Mutating a nanobody against a Sel1 repeat protein

The surface this nanobody covers is a set of helices and their connecting loops on a Sel1 repeat protein from Cardiobacterium hominis. Aromatic and aliphatic side chains line the helices, with lysines and a few acidic residues scattered around them. All structures and binding outcomes here are computational estimates, and none has been measured.

The target, which may be one domain of the full protein: MGLLYTYGKNGVPHDDKKALEWFKKAAAQNEAFAQYNIAIAYGLGKGVPRDFDKQREWLEKSAAQNFAPAEKMLKELDGISKAYGNK

The starting nanobody: QVQLVESGGGLVQAGGSLRLSCAASERTDYYIYMGWFRQAPGKEREFVAAINTYRGITDYADSVKGRFTISRDNNKNTISLQMNSLKPEDTAVYYCAASLHGFSSSSESEYRHWGQGTQVTVSS

Modelled complex:
Amino acid sequence: MGLLYTYGKNGVPHDDKKALEWFKKAAAQNEAFAQYNIAIAYGLGKGVPRDFDKQREWLEKSAAQNFAPAEKMLKELDGISKAYGNK
Amino acid sequence: QVQLVESGGGLVQAGGSLRLSCAASERTDYYIYMGWFRQAPGKEREFVAAINTYRGITDYADSVKGRFTISRDNNKNTISLQMNSLKPEDTAVYYCAASLHGFSSSSESEYRHWGQGTQVTVSS
């Protein structure tokens, strides 16, 4: 059970797709940390094709649980969206 | 963009202790990982320690486990590195860094924000 939350430790090779699989399992349990990292993966195209709409959807789920990194990222995305006229 | 400023470096005898601090221009819990890296002359920068925002889980390089402790001050925009039982091989420039995602606590390439560094010199 502890292995679900220990991904990426020093000395352990990481794999973007394997990391994303672990985050998806945790996100199904409504873990805000995992929802946030799925959003980051979509924004960067890590393990999945880049998709800014999906990034926002996942950030909103995470921020709804008051996860500070997600709240900050949404504020930054809202500023970018406003500057470019929409979405 | 977050600015990170390290302090607390200096010259210390082997077996001594130092406490490094990293002042951030905003809340450190905005970043999924905050960490310390170090670079000795002529060597590549290496991971030292990290702390995450999720549950405050820490990670350490094998060479510093049991001697170094990373901590976060929730009432201040700072993280610290307590360094005990210092050895000459700990001599390096120490960098504070912040990462936006939790794929790896120790991967240098995932840290996007860096301080300018503080020198630690351990004499024998």

Numbering is sequential along each chain and follows no antibody scheme. At the start, the binder's CDR1 loop reaches target Phe33, Tyr36, Phe67, Ala68 and Lys72, while CDR2 meets target Lys9, Glu31, Phe33 and Pro69. CDR3 lies along the target helix that carries Tyr36, Asn37 and Ile40. Each candidate makes one mutation in the parent sequence, meaning the best binder so far, and is compared with it.

Leu100→Phe, in CDR3, leaves computed binding about the same. The backbone hydrogen bond to target Tyr36 survives, but the ring loses the leucine's contact with target Met73. Elsewhere, binder Thr53 comes against target Phe67. The larger side chain seems to bring no net gain here, and the parent sequence stays.

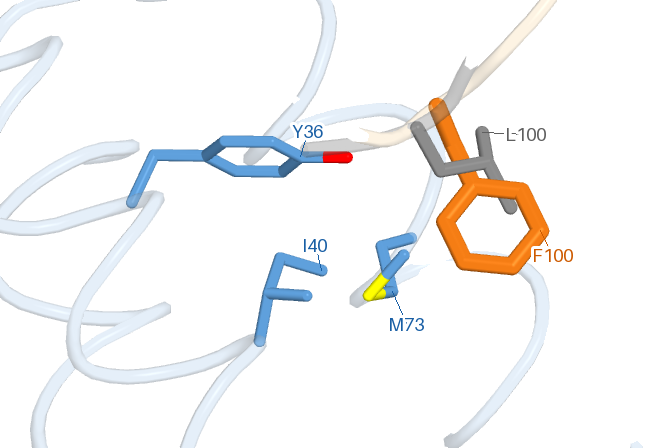
Leu100→Phe, with the old side chain in gray, the new one in orange, and target Tyr36, Ile40 and Met73 in blue. Throughout, dashed lines are the polar contacts of just the one model drawn; the text counts only contacts that most of the models share.

Tyr31→Asp, in CDR1, is expected to reduce affinity. The tyrosine rests against target Lys72, whereas the aspartate cannot be placed reliably. An acid near a lysine looks attractive on paper, but this short side chain probably cannot replace the broad surface of a ring.

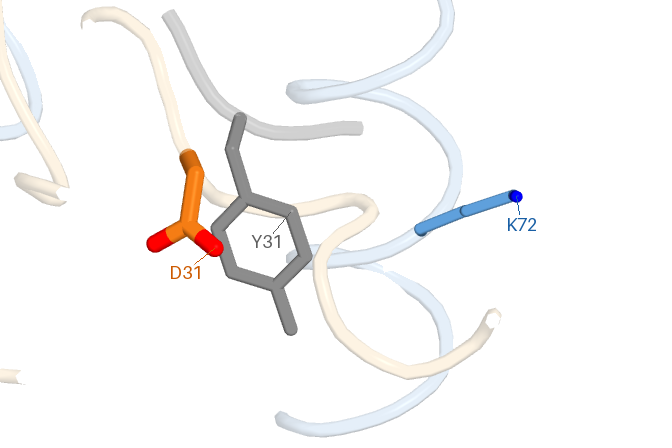
Tyr31→Asp beside target Lys72.

With Gly102→Met, in CDR3, computed binding goes down. The glycine backbone forms a hydrogen bond to target Asn37. Methionine touches that residue but loses the bond, and a new contact between binder Thr53 and target Phe67 does not make up the difference. A side chain here may hinder the loop's close approach to the helix.

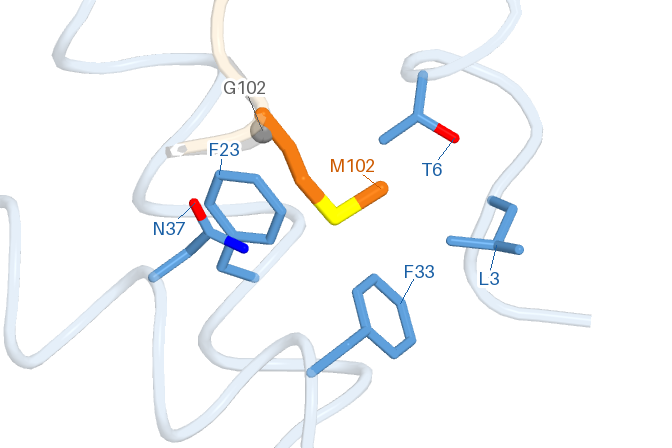
Gly102→Met with target Leu3, Thr6, Phe23, Phe33 and Asn37.

Tyr30→Asp is strongly disfavored by the calculation. This CDR1 tyrosine lies across target Ala68 and Lys72, about one helical turn apart, while the aspartate has no well-defined position. The alanine's methyl group and the lysine's carbon chain offer a nonpolar surface that probably suits a small charged group poorly.

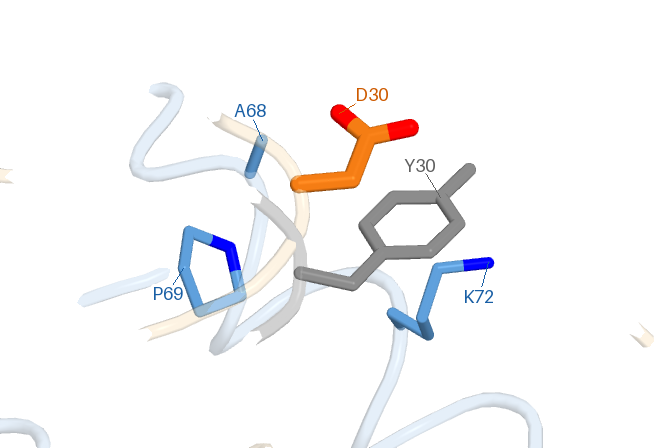
Tyr30→Asp with target Ala68, Pro69 and Lys72.

Tyr30→Met has little effect on predicted affinity. Methionine keeps the contact with target Lys72 and gives up Ala68, while binder Thr53 picks up target Phe67. Set beside the aspartate result, this suggests that position 30 needs nonpolar bulk more than a ring as such. The starting design remains the parent sequence.

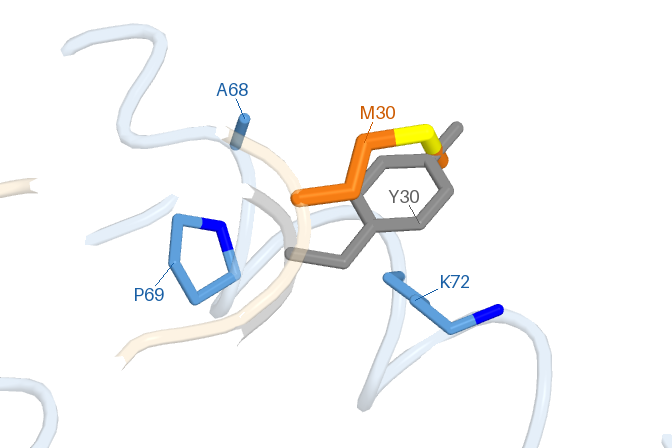
Tyr30→Met with target Ala68, Pro69 and Lys72.

His101→Glu, in CDR3, is expected to enhance affinity. Histidine contacts target Ile40, and glutamate reaches both Ile40 and Leu44, plausibly through the methylene groups of its stem. Binder Thr53 and Tyr54 also meet target Phe67, and binder Ser105 gains a hydrogen bond to the backbone of target Gly8, so the benefit may be spread across the interface. Glu101 is carried forward.

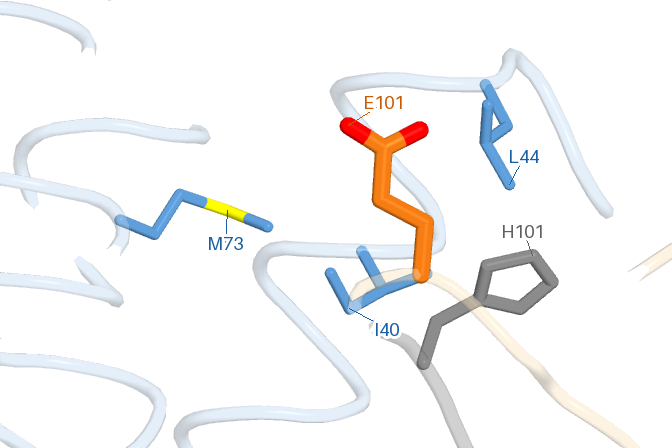
His101→Glu, with the old binder laid onto the new pose, near target Ile40, Leu44 and Met73.

Leu100→Phe, now made alongside Glu101, is favored by the calculation. In this parent sequence the leucine offers only its backbone hydrogen bond to target Tyr36. Phenylalanine keeps that bond and adds contacts with the hydrophobic target residues Ile40 and Met73. The same mutation is neutral beside His101, so its value appears to depend on how its neighbor seats the loop. Phe100 joins the parent sequence.

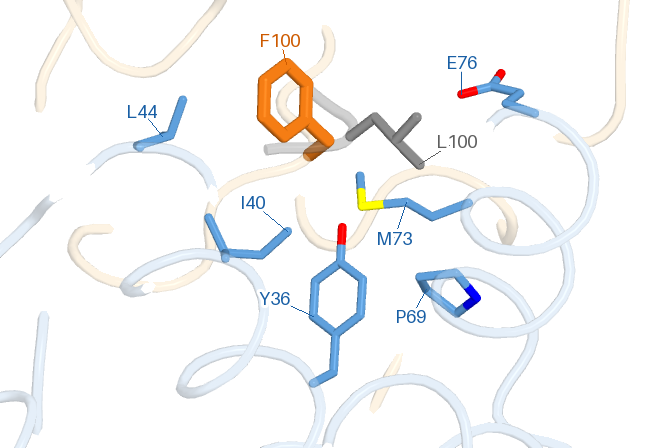
Leu100→Phe with target Tyr36, Ile40, Leu44, Pro69, Met73 and Glu76.

Asp29→Tyr, in CDR1, lowers computed binding. The aspartate only grazes target Ala68 and Pro69. Tyrosine settles against Ala68, but binder Tyr54 loses its contact with target Phe67. That exchange does not clearly explain the decline, and Asp29 stays.

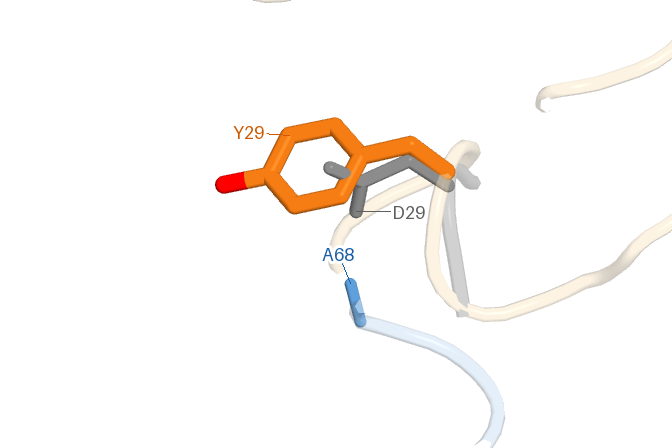
Asp29→Tyr beside target Ala68.

With Ile32→Phe, also in CDR1, computed binding goes up. Isoleucine sits among the target aromatics Phe33, Tyr36 and Phe67. Phenylalanine keeps these partners and extends to target Asn37, probably filling the aromatic patch more completely. The gain comes despite losses elsewhere: binder Tyr54 leaves target Phe67, binder Ile57 leaves target Tyr5, and binder Thr58 loses a backbone hydrogen bond to target Lys9. The parent sequence now carries Phe32 as well.

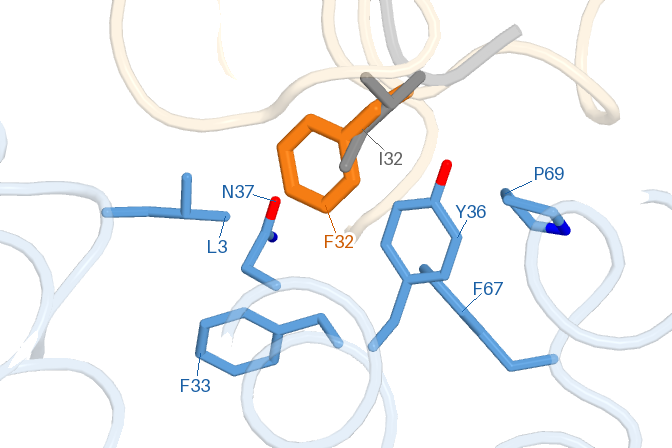
Ile32→Phe with target Leu3, Phe33, Tyr36, Asn37, Phe67 and Pro69.

Gly102→Ser is expected to reduce affinity sharply. Serine makes a hydrogen bond to target Asn37 in place of the glycine's backbone bond, but the binder shifts on the target. Binder Phe32 loses target Phe33, and binder Phe103 loses target Phe23 and Asn37, while binder Tyr33 gains target Tyr7. Making room for even a small side chain seems to unseat the neighboring rings.

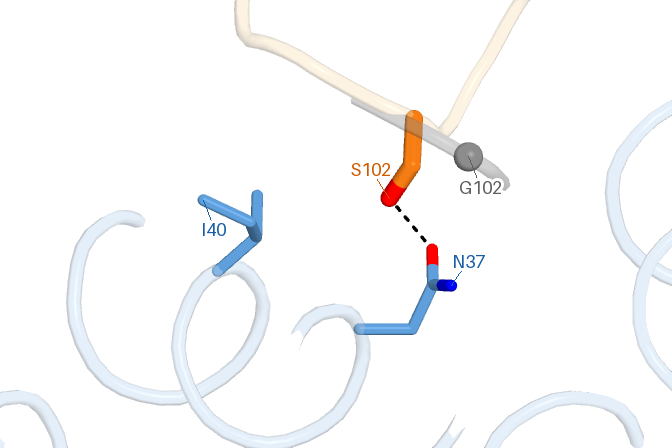
Gly102→Ser with target Asn37 and Ile40.

Ser106→Thr, further along CDR3, is neither favored nor disfavored. The serine forms a hydrogen bond to the backbone of target Gly8, and threonine makes no consistent contact. This bond to a target loop apparently contributes little. The parent sequence keeps its serine.

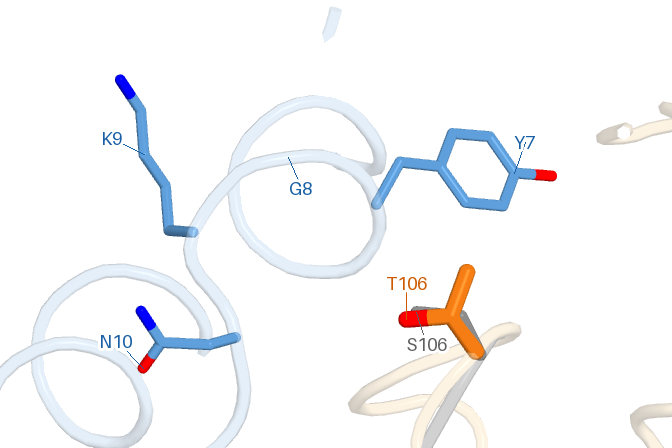
Ser106→Thr with target Tyr7, Gly8, Lys9 and Asn10.

Gly102→Ala sends computed binding far down. The backbone hydrogen bond to target Asn37 persists, yet binder Phe100 loses target Ile40, and binder Phe103 loses both target Asn37 and Ile40. Keeping the bond is therefore not enough. Together with methionine and serine, alanine suggests that the loop needs glycine's small size or its unusual backbone freedom.

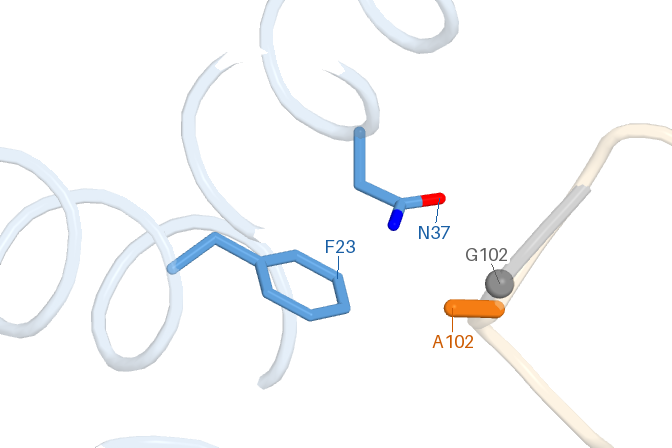
Gly102→Ala with target Phe23 and Asn37.

Asn52→Tyr, in CDR2, is heavily disfavored by the calculation. Neither residue has a lasting contact with the target, but the mutation changes how the binder sits. Binder Phe100 and Phe103 both leave target Ile40, and binder Gly102 loses its bond to target Asn37. The bulky ring may act indirectly, disturbing how the binder's loops fit together.

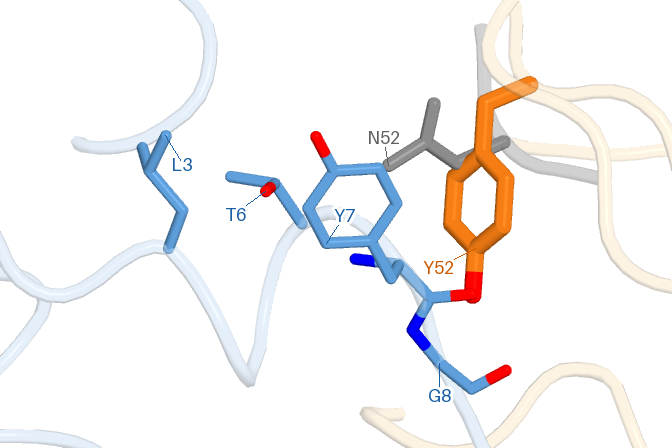
Asn52→Tyr with target Leu3, Thr6, Tyr7 and Gly8.

After Ser104→Asp, in CDR3, predicted affinity is essentially unchanged. Serine brushes target Tyr7, Gly8 and His14, while aspartate rests more fully against His14. This loop region of the target seems to accept a negative charge without rewarding it, and the mutation is not kept.

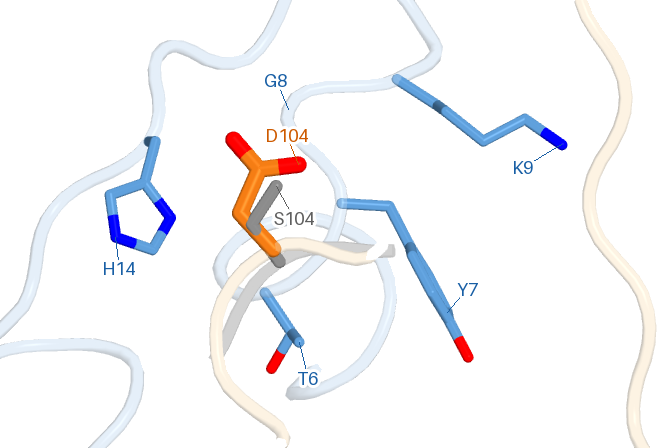
Ser104→Asp with target Thr6, Tyr7, Gly8, Lys9 and His14.

Tyr30→Phe holds computed binding steady. Phenylalanine covers target Ala68 and Lys72 just as tyrosine does, so the hydroxyl looks dispensable. That agrees with the earlier candidates at this position, which point to nonpolar surface as the useful feature. Tyr30 stays in the parent sequence.

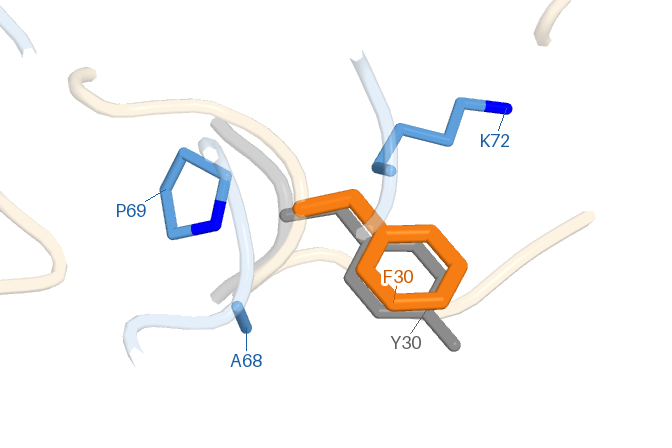
Tyr30→Phe with target Ala68, Pro69 and Lys72.

Tyr54→Glu, in CDR2, comes out about level in the calculation. Glutamate preserves the tyrosine's contact with target Phe33, although it brings a negative charge close to target Glu31. Any repulsion seems small, perhaps because water screens it. The parent sequence is unchanged.

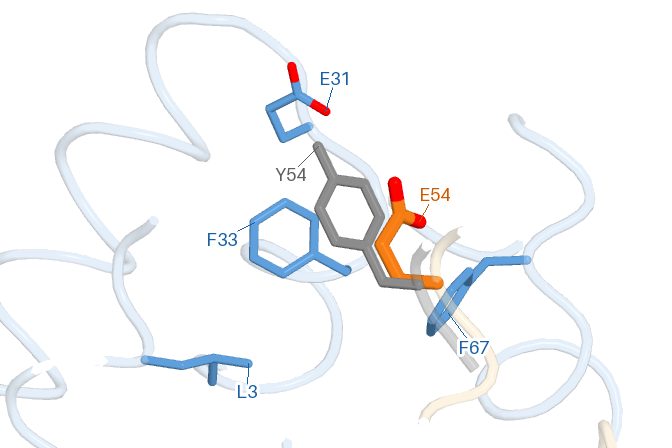
Tyr54→Glu with target Leu3, Glu31, Phe33 and Phe67.

Phe100→Asp is expected to leave affinity much as it is. Aspartate retains the backbone hydrogen bond to target Tyr36 and the contact with Met73, but gives up target Ile40 and Leu44. Meanwhile, binder Tyr31 gains a hydrogen bond to target Lys72, which may offset the loss. A ring is apparently not the only workable choice here, though Phe100 is retained.

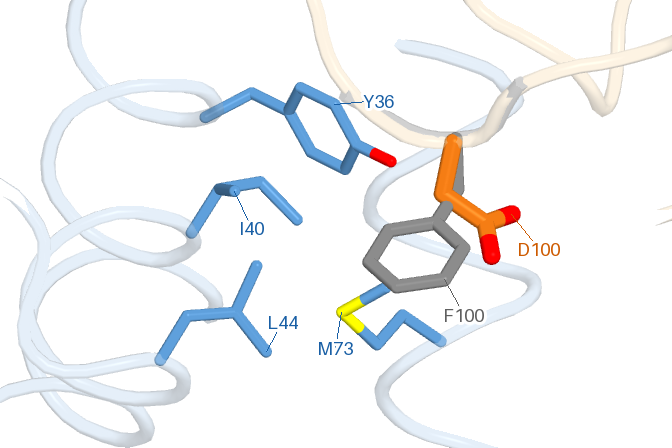
Phe100→Asp with target Tyr36, Ile40, Leu44 and Met73.

The best design overall is Ile32→Phe + Leu100→Phe + His101→Glu. Its computed binding is far better than that of the starting nanobody, and its interface is predicted with confidence.

Its sequence: QVQLVESGGGLVQAGGSLRLSCAASERTDYYFYMGWFRQAPGKEREFVAAINTYRGITDYADSVKGRFTISRDNNKNTISLQMNSLKPEDTAVYYCAASFEGFSSSSESEYRHWGQGTQVTVSS

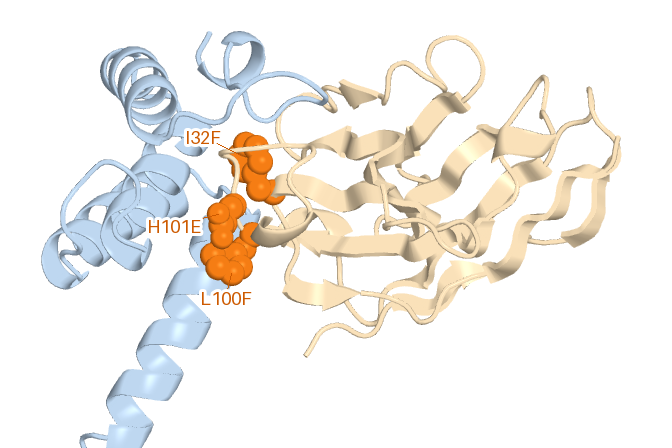
The whole final complex, with the target in pale blue, the binder in pale orange, and the side chains that differ from the start as orange spheres.

Against this target, the predictions favor a binder that covers the helices with large nonpolar side chains. Phenylalanine is preferred to isoleucine at binder position 32, amid target Phe33, Tyr36 and Phe67. Binder Phe103, never mutated, spans target Ala19, Phe23, Asn37, Ile40, Ala41 and Lys46. Near target Lys72, binder position 30 accepts tyrosine, phenylalanine or methionine, and position 31 does better with tyrosine than with aspartate.

In CDR3, the calculation favors glycine at 102, with its backbone bonded to target Asn37, and glutamate at 101, which in the final model lies against target Ile40 and Leu44 and forms a salt bridge with Lys46. Binder position 100 keeps its backbone bond to target Tyr36 with every side chain tried. Phenylalanine beats leucine there once Glu101 is present, although aspartate does about as well in the final background. Salt bridges from binder Glu26 to target Lys72 and from binder Glu110 to target Lys46 appear in both the starting and final models, but their worth is untested.

Binder positions 54, 104 and 106 tolerate the mutations tried without a predicted gain. What the predictions advise against is aspartate at 30 or 31, tyrosine at 29 or 52, and adding even a small side chain at 102.